# Reading a nanobody's interface with a Providencia helix-turn-helix protein

Target sequence: MHTMIEIDDKNPSSKKGITIYTKAVGYEIYLLRKRRLLSGKELANLLNISQQQVSRYERGICNITIDMLIQVLNVLKMPIQDFLDRAIIRVSIMKFKLNSIGSKDISLLKNNFVK

Starting nanobody (VHH): QVQLVESGGGLVQPGGSLRLSCAASGFTSPTSYNYVMGWFRQAPGQGLEAVAAITYSGRTAYYADSVKGRFTISRDNSKNTLYLQMNSLRAEDTAVYYCIALTFNVAGGGNDPVYWGQGTLVTVSS

Computed backbone of the complex, before any changes:
């Protein structure tokens, strides 16, 4: 498993319409930036926003507009279709991880099957 | 009814290869963009670990760091079959491997069905 994204109830400022999708999108942006070997400051300069705003997007504690997401993906040279697929996969894994936290008995997890 | 049936597990020596298959049936919804298929594994005494996952289109795949470069997930939508090609196997890959279909909902909070296969045992041992 990739490093788990923790949903921390100690961060109340993340409650303004922030969802698991917001967290997944932010983390995927962070990973893309790291793959491009860019610092947060360098990405911020390319986007003409503050380094702090880049950090907020990447930590998923504020929403990102579609226009800003398109600018980010253009800078990071990632097709939007591929990015959305990555985000959807990440959300799916995060949902499964949240539903299975602490369980080592696979039969208990299977009790949620619809049959 | 949705069914996922895994096959292809067995005993293999370190450095060997196996190909797991998962035949899926009973999916009646055209909302294929609302689910992801993947391979998860459980080693003895451990929790369930995501190994690889792929979208319905097959365009994008996820891999756990421990398997990158060695495992390849793919799917054949004409056969409703998911594959996991496992190369350069190590003793640490020994586990029961499950084919899983994960759904999601954009608004959060709701129950999302999770469909599971019966599991197929992979043992990597000399």
């Amino acid at each position: 498993m990739h490093t788990m994204i923790e949903i921390d109830d100690k961060n109340p400022s993340s409650k303004k319409g922030i969802t698991i999708y917001t967290k997944a999108v932010g983390y995927e942006i962070y990973l893309l930036r790291k793959r491009r070997l860019l610092s947060g400051k360098e990405l911020a300069n390319l986007l003409n926003i503050s380094q702090q705003q880049v950090s907020r997007y990447e930590r998923g504690i504020c929403n990102i507009t579609i226009d800003m997401l398109i600018q980010v993906l253009n800078v990071l040279k990632m097709p939007i279709q591929d990015f959305l697929d990555r985000a959807i996969i990440r959300v799916s894994i995060m949902k499964f991880k949240l539903n299975s936290i602490g369980s080592k008995d696979i039969s208990l997890l299977k009790n949620n099957f619809v049959k | 009814q949705v069914q996922l049936v895994e096959s292809g597990g067995g005993l293999v020596q370190p450095g060997g290869s196996l190909r797991l298959s998962c035949a899926a049936s009973g999916f009646t919804s055209p909302t294929s963009y609302n689910y992801v298929m993947g391979w998860f594994r459980q080693a003895p005494g451990q929790g369930l670990e995501a190994v690889a996952a792929i979208t319905y289109s097959g365009r994008t795949a996820y891999y756990a760091d421990s398997v990158k470069g060695r495992f390849t997930i793919s799917r054949d939508n004409s056969k409703n079959t998911l594959y996991l090609q496992m190369n350069s196997l190590r003793a640490e890959d020994t586990a029961v491997y499950y084919c899983i279909a994960l759904t999601f909902n954009v608004a959060g909070g709701g129950n999302d069905p999770v469909y599971w296969g019966q599991g197929t045992l992979v043992t990597v041992s000399s």

The target is a DNA-binding helix-turn-helix protein from Providencia. The site lies mainly along a helix, running from acidic D85 past I88, I89, S92 and I93 to K95, F96 and N99. All structures and binding effects here are model predictions, and experiments might show something different.

Each mutant is made from, and compared with, the parent sequence, meaning the best design so far. Mutations are always in the binder, and numbering is sequential along each chain rather than following an antibody scheme.

## CDR3 and CDR2 along the helix

Problem: In CDR3, F104 rests against target Y21, I88 and V91, and V114 against target F113. What do F104G and V114L do together?

Solution: The modelled interface holds about level, and the parent sequence stays. The binder shifts: G104 has no lasting contact, L114 meets target K95 and F96, and binder D112 loses its salt bridge to K95. New contacts, including binder Y35 and L102 with target I88, may offset the missing ring.

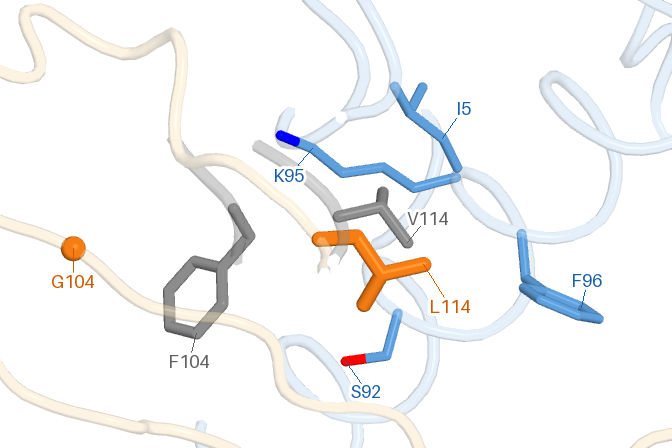
V114L and F104G, with old side chains in gray laid onto the new pose, new ones in orange, and target I5, S92, K95 and F96 in blue. Each close-up shows one of several predicted models, with close polar atoms joined by dashes; only those that persist from model to model count as bonds in the text.

Problem: T60 in CDR2 hydrogen-bonds to target D85 and touches R86 and I89. What follows when T60R accompanies F104M, which replaces the ring beside target Y21, I88 and V91?

Solution: The modelled interface deteriorates. The mutant cannot be placed reliably on the target, so contacts cannot show which mutation is responsible.

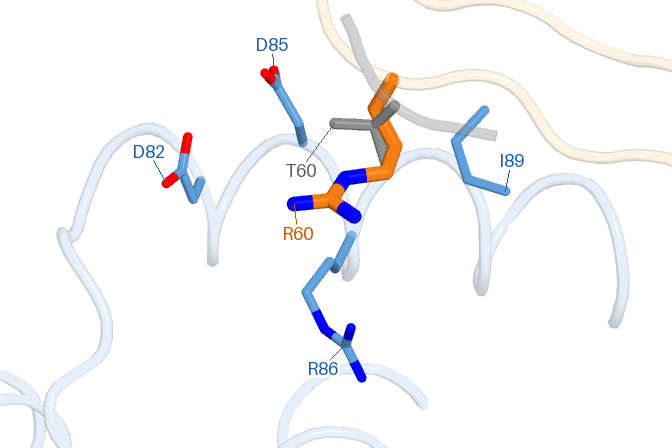
T60R beside target D82, D85, R86 and I89.

Problem: L102 in CDR3 lies against target S92 and F96, while binder V106 has no regular partner. How does a mutant with L102A and V106I fare?

Solution: It improves the modelled interface and becomes the parent sequence. A102 keeps the contact with target S92, and the pose shifts, bringing binder F40 against target I93 and K97, and binder V114 against target K95. Some contacts with target D82 and I106 are lost. The smaller alanine may let the helix settle differently, though neither mutation is tested alone.

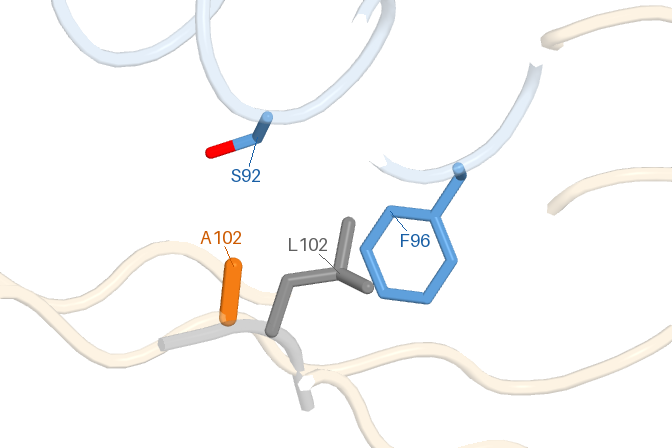
L102A with target S92 and F96.

Problem: T60 still hydrogen-bonds to target D85 and touches I89, whereas N111 in CDR3 makes no lasting contact. What is the effect of T60F with N111G?

Solution: This pair makes the modelled interface deteriorate. F60 touches target D85, R86 and I89, and binder A53 also reaches I89, but the hydrogen bond is gone. A hydroxyl probably suits the carboxylate better than a nonpolar ring does, although glycine could also loosen CDR3.

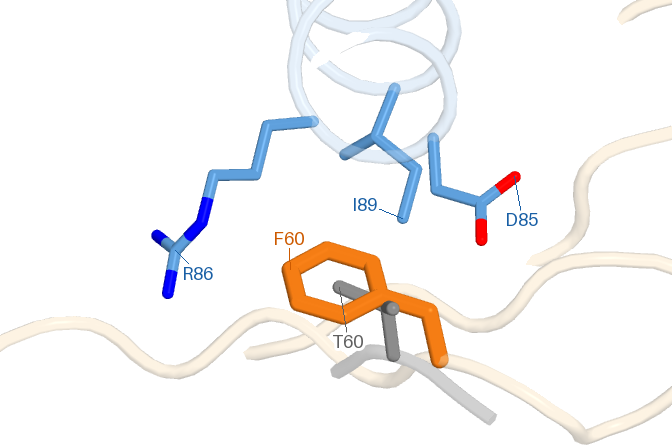
T60F with target D85, R86 and I89.

Problem: I100 in CDR3 contacts target F96, and binder I106 has no consistent contact. What comes of I100T with I106F?

Solution: The modelled interface improves, and both mutations enter the parent sequence. T100 still touches target F96, and F106 finds no stable partner. Binder F40 loses target K97, and binder F104 loses target Y21. These contacts do not explain the gain.

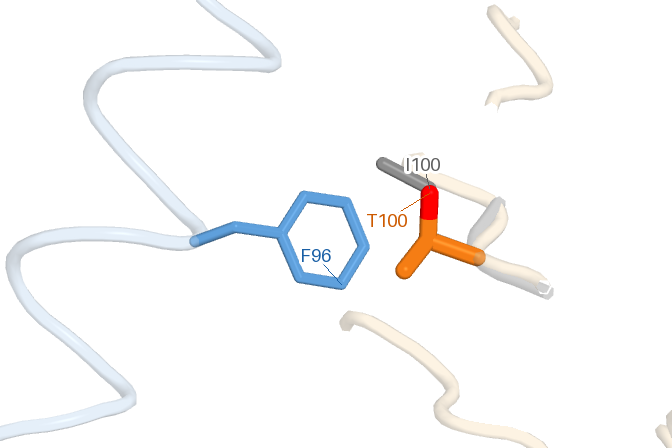
I100T next to target F96.

## CDR1 and the end of CDR3

Problem: Neither P30 nor Y35 in CDR1 consistently touches the target. How does the design respond to P30E and Y35Q?

Solution: The modelled interface is essentially unchanged, and neither mutation is kept. E30 and Q35 also lack lasting contacts, which probably explains why these polar replacements are tolerated.

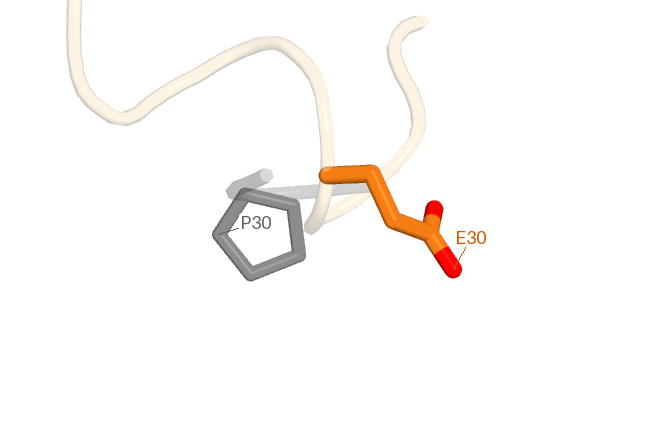
P30E, with the old binder laid onto the new pose and no target residue near enough to draw.

Problem: V36 in CDR1 sits against target I88, I89 and S92, and binder V114 now meets target K95, F96 and N99. What happens with V36I and V114Q?

Solution: The modelled interface deteriorates sharply, and no reliable pose emerges. Both mutations enlarge a valine that already touches the helix, so crowding is plausible at either position.

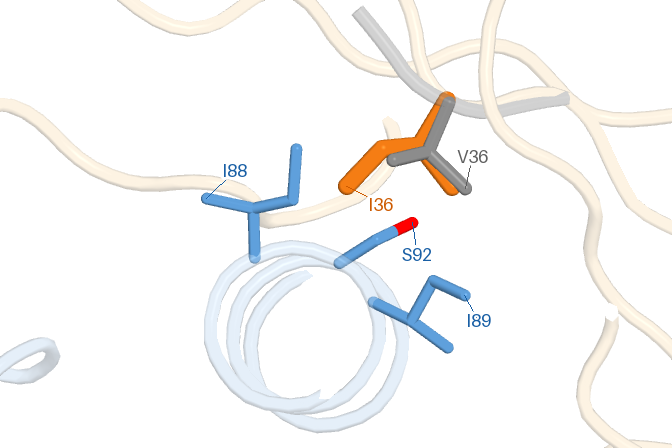
V36I, laid onto the parent's pose, with target I88, I89 and S92.

Problem: What does V114Y do alone, replacing the valine that touches target K95, F96 and N99?

Solution: With tyrosine, the modelled interface deteriorates. Y114 keeps target F96 and N99 and hydrogen-bonds to the latter, while binder F104 regains target Y21. However, Y114 no longer touches target K95. A new hydrogen bond apparently cannot make up for a poorer fit.

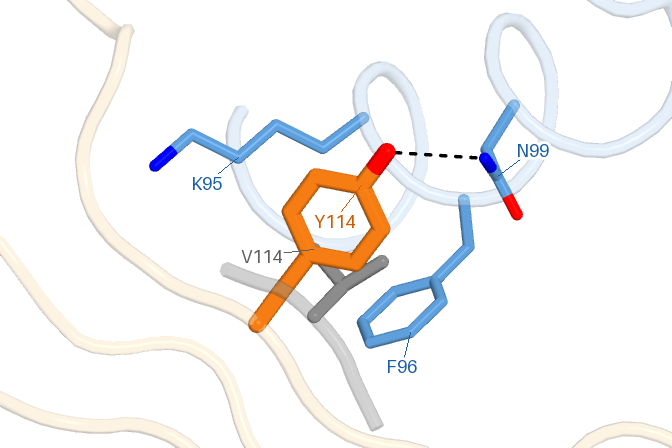
V114Y among target K95, F96 and N99.

## Around target D85 and F96

Problem: R59 in CDR2 forms a salt bridge with target D85. How does R59L compare?

Solution: The modelled interface deteriorates. Leucine is shorter and uncharged, and makes no lasting target contact. Since this is the only mutation, the lost charge pair is the likely cause.

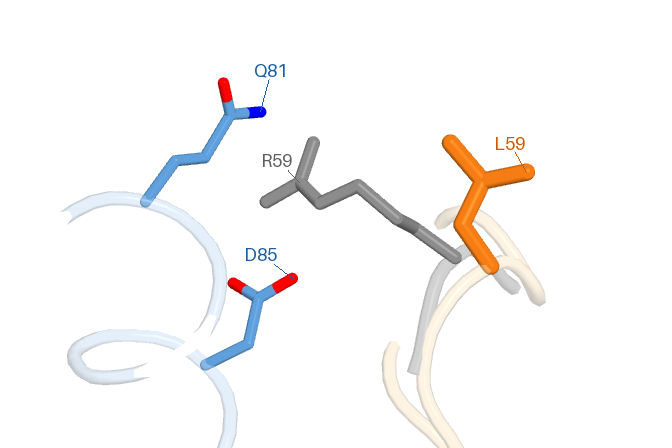
R59L near target Q81 and D85.

Problem: Binder T100 rests against target F96. What does T100A change?

Solution: The result is a deterioration of the modelled interface. A100 still reaches target F96, but the binder's framework residues F40 and A50 lose target I93. A lone methyl group may be too small to support the surrounding packing.

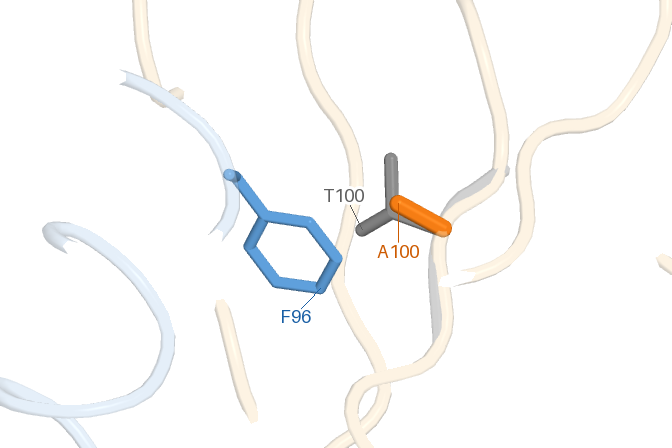
T100A and target F96, with the old binder laid onto the new pose.

## The loops across the helix face

Problem: Binder V36 touches target I88, I89 and S92, and T103 in CDR3 makes a backbone hydrogen bond with target K95. What results from V36W with T103I?

Solution: A large deterioration of the modelled interface follows, with no dependable placement of the binder. Tryptophan may not fit the space that valine fills, though T103I could contribute by disturbing CDR3.

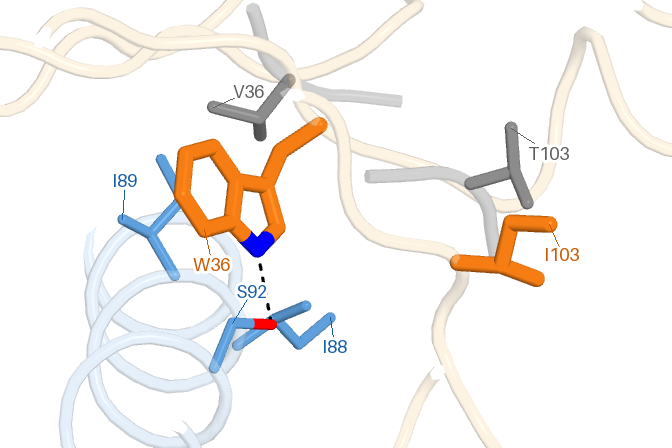
V36W and T103I with target I88, I89 and S92.

Problem: N34 in CDR1 only grazes target I88, while binder T100 contacts target F96. Where do N34K and T100L leave the design?

Solution: The modelled interface is about the same, so the parent sequence stands. K34 has no regular contact, and L100 keeps target F96. Position 100 therefore seems to accept a larger aliphatic side chain without needing threonine's hydroxyl.

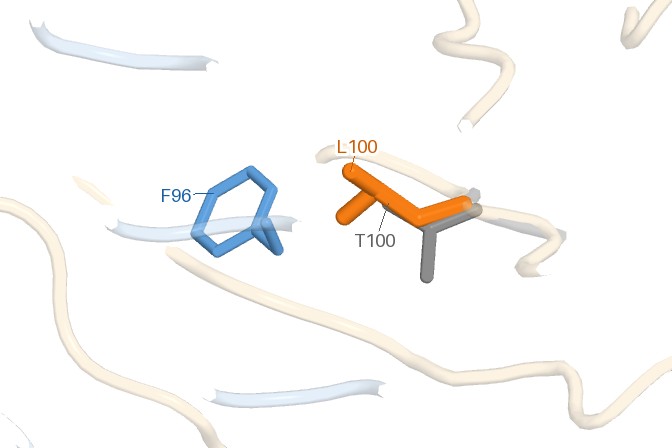
T100L beside target F96.

Problem: Binder T60 hydrogen-bonds to target D85 and touches I89, and binder A102 now meets target S92 and F96. What do T60F and A102L do?

Solution: Together they make the modelled interface deteriorate greatly. F60 touches target D85, R86 and I89 without the hydrogen bond, and L102 keeps only S92. In the shifted pose, binder F40 loses target I93 and binder F104 loses target S92, although polar contacts form with target D82 and Y21. The drop exceeds that of the earlier T60F mutant, which suggests, without isolating it, a cost for leucine at 102.

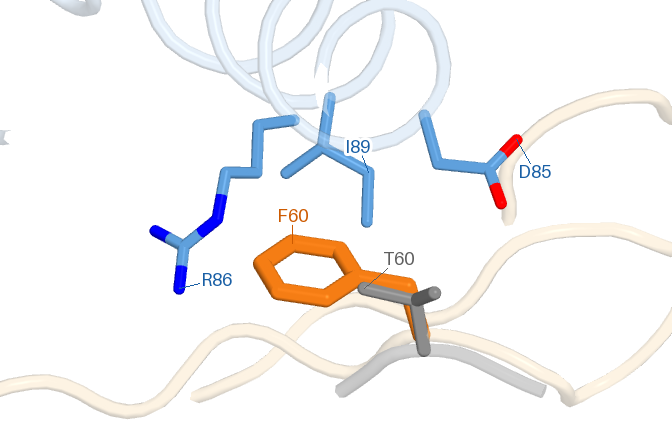
T60F alongside target D85, R86 and I89.

Problem: Binder N34 brushes target I88, and binder V36 lies on target I88, I89 and S92. How does the combination of N34Y and V36K fare?

Solution: The modelled interface deteriorates severely, leaving the pose uncertain. Burying a long, charged lysine beside isoleucines would probably be costly. This fits the other V36 mutants, though each carries a second mutation.

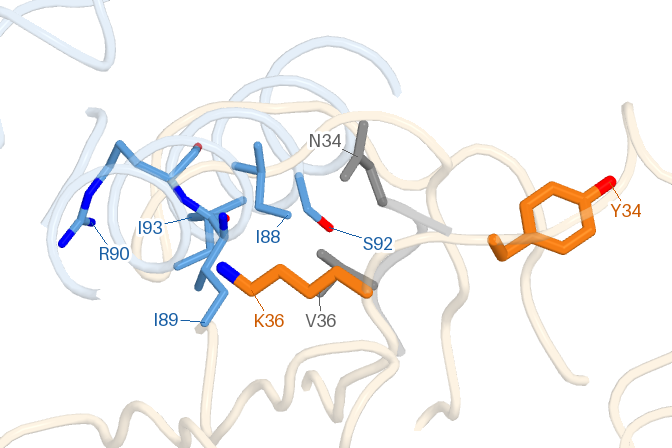
V36K and N34Y, laid onto the parent's pose, with target I88, I89, R90, S92 and I93.

Problem: Binder N34 makes only glancing contact with target I88, as does Y115 in CDR3 with target F96. What is the effect of N34D with Y115F?

Solution: Little changes in the modelled interface, and the pair is not carried forward. D34 has no persistent contact, and F115 still just skims target F96. Both positions appear peripheral.

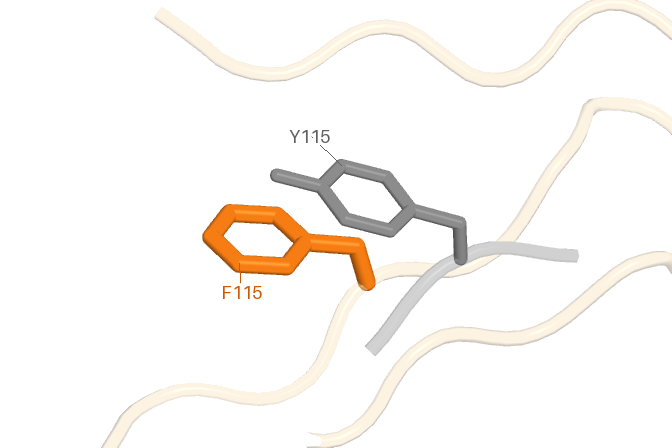
Y115F, with no target residue close enough to show.

Problem: T55 in CDR2 lies against target D85 and I89. What does T55I do?

Solution: The modelled interface improves, making this mutant the parent sequence. I55 touches the same target residues. Isoleucine keeps threonine's branched shape but replaces its hydroxyl with more hydrocarbon, which probably covers target I89 better. Unlike binder T60, T55 has no hydrogen bond to the target to lose.

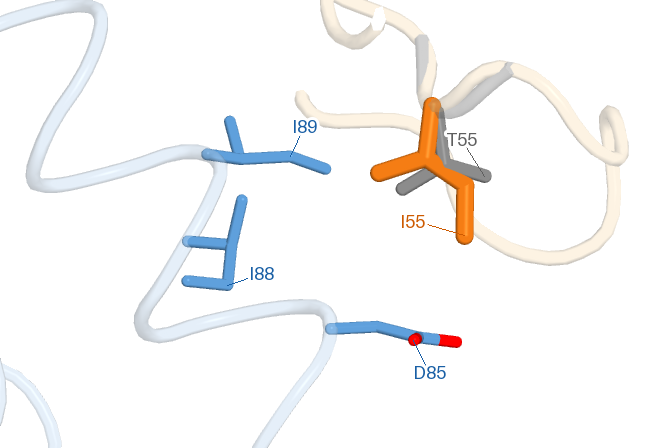
T55I with target D85, I88 and I89.

Problem: Binder V114 remains against target K95, F96 and N99. How does V114W compare?

Solution: Here the modelled interface deteriorates steeply. W114 touches target F96 and N99 but not K95, and binder W116 loses its hydrogen bond to target N99. Taken with V114Y, this suggests that aromatic bulk fits poorly, with the larger ring also disturbing a neighbor.

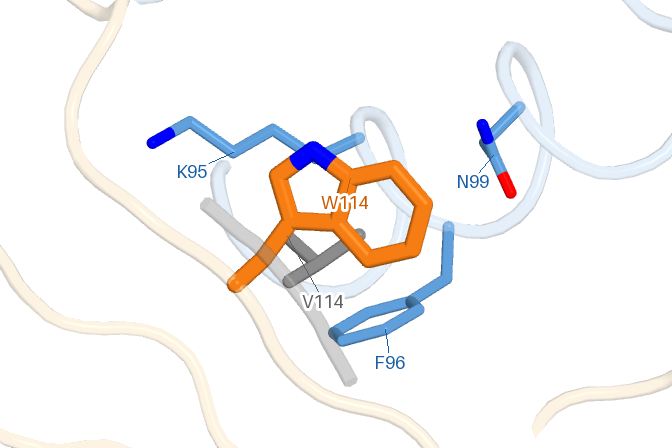
V114W beside target K95, F96 and N99.

## What this target wants from a binder

The best design of the series carries T55I, I100T, L102A and V106F, and its modelled interface is confidently placed and greatly improved over the start.

Its sequence: QVQLVESGGGLVQPGGSLRLSCAASGFTSPTSYNYVMGWFRQAPGQGLEAVAAIIYSGRTAYYADSVKGRFTISRDNSKNTLYLQMNSLRAEDTAVYYCTAATFNFAGGGNDPVYWGQGTLVTVSS

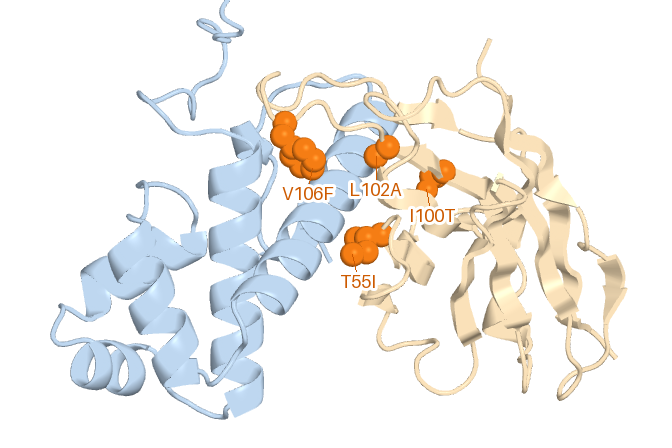
The whole final complex, with the target in pale blue, the binder in pale orange and the side chains that differ from the start as orange spheres.

At target D85, the predictions favor polar partners: a salt bridge from binder R59 and, probably, a hydrogen bond from T60. Around target I88, I89 and I93 they favor nonpolar packing, supplied by binder I55, a compact V36 and the rings of F40, Y62 and F104. Binder F106 also reaches target I88 in the final model, though its own contribution is unknown.

Around target F96, the predictions favor modest side chains alongside binder W116: apparently alanine at 102, something larger than alanine at 100, and valine at 114. They argue against large aromatic residues at 114, against removing R59's salt bridge and, on the evidence of paired mutations, against enlarging V36 or T60.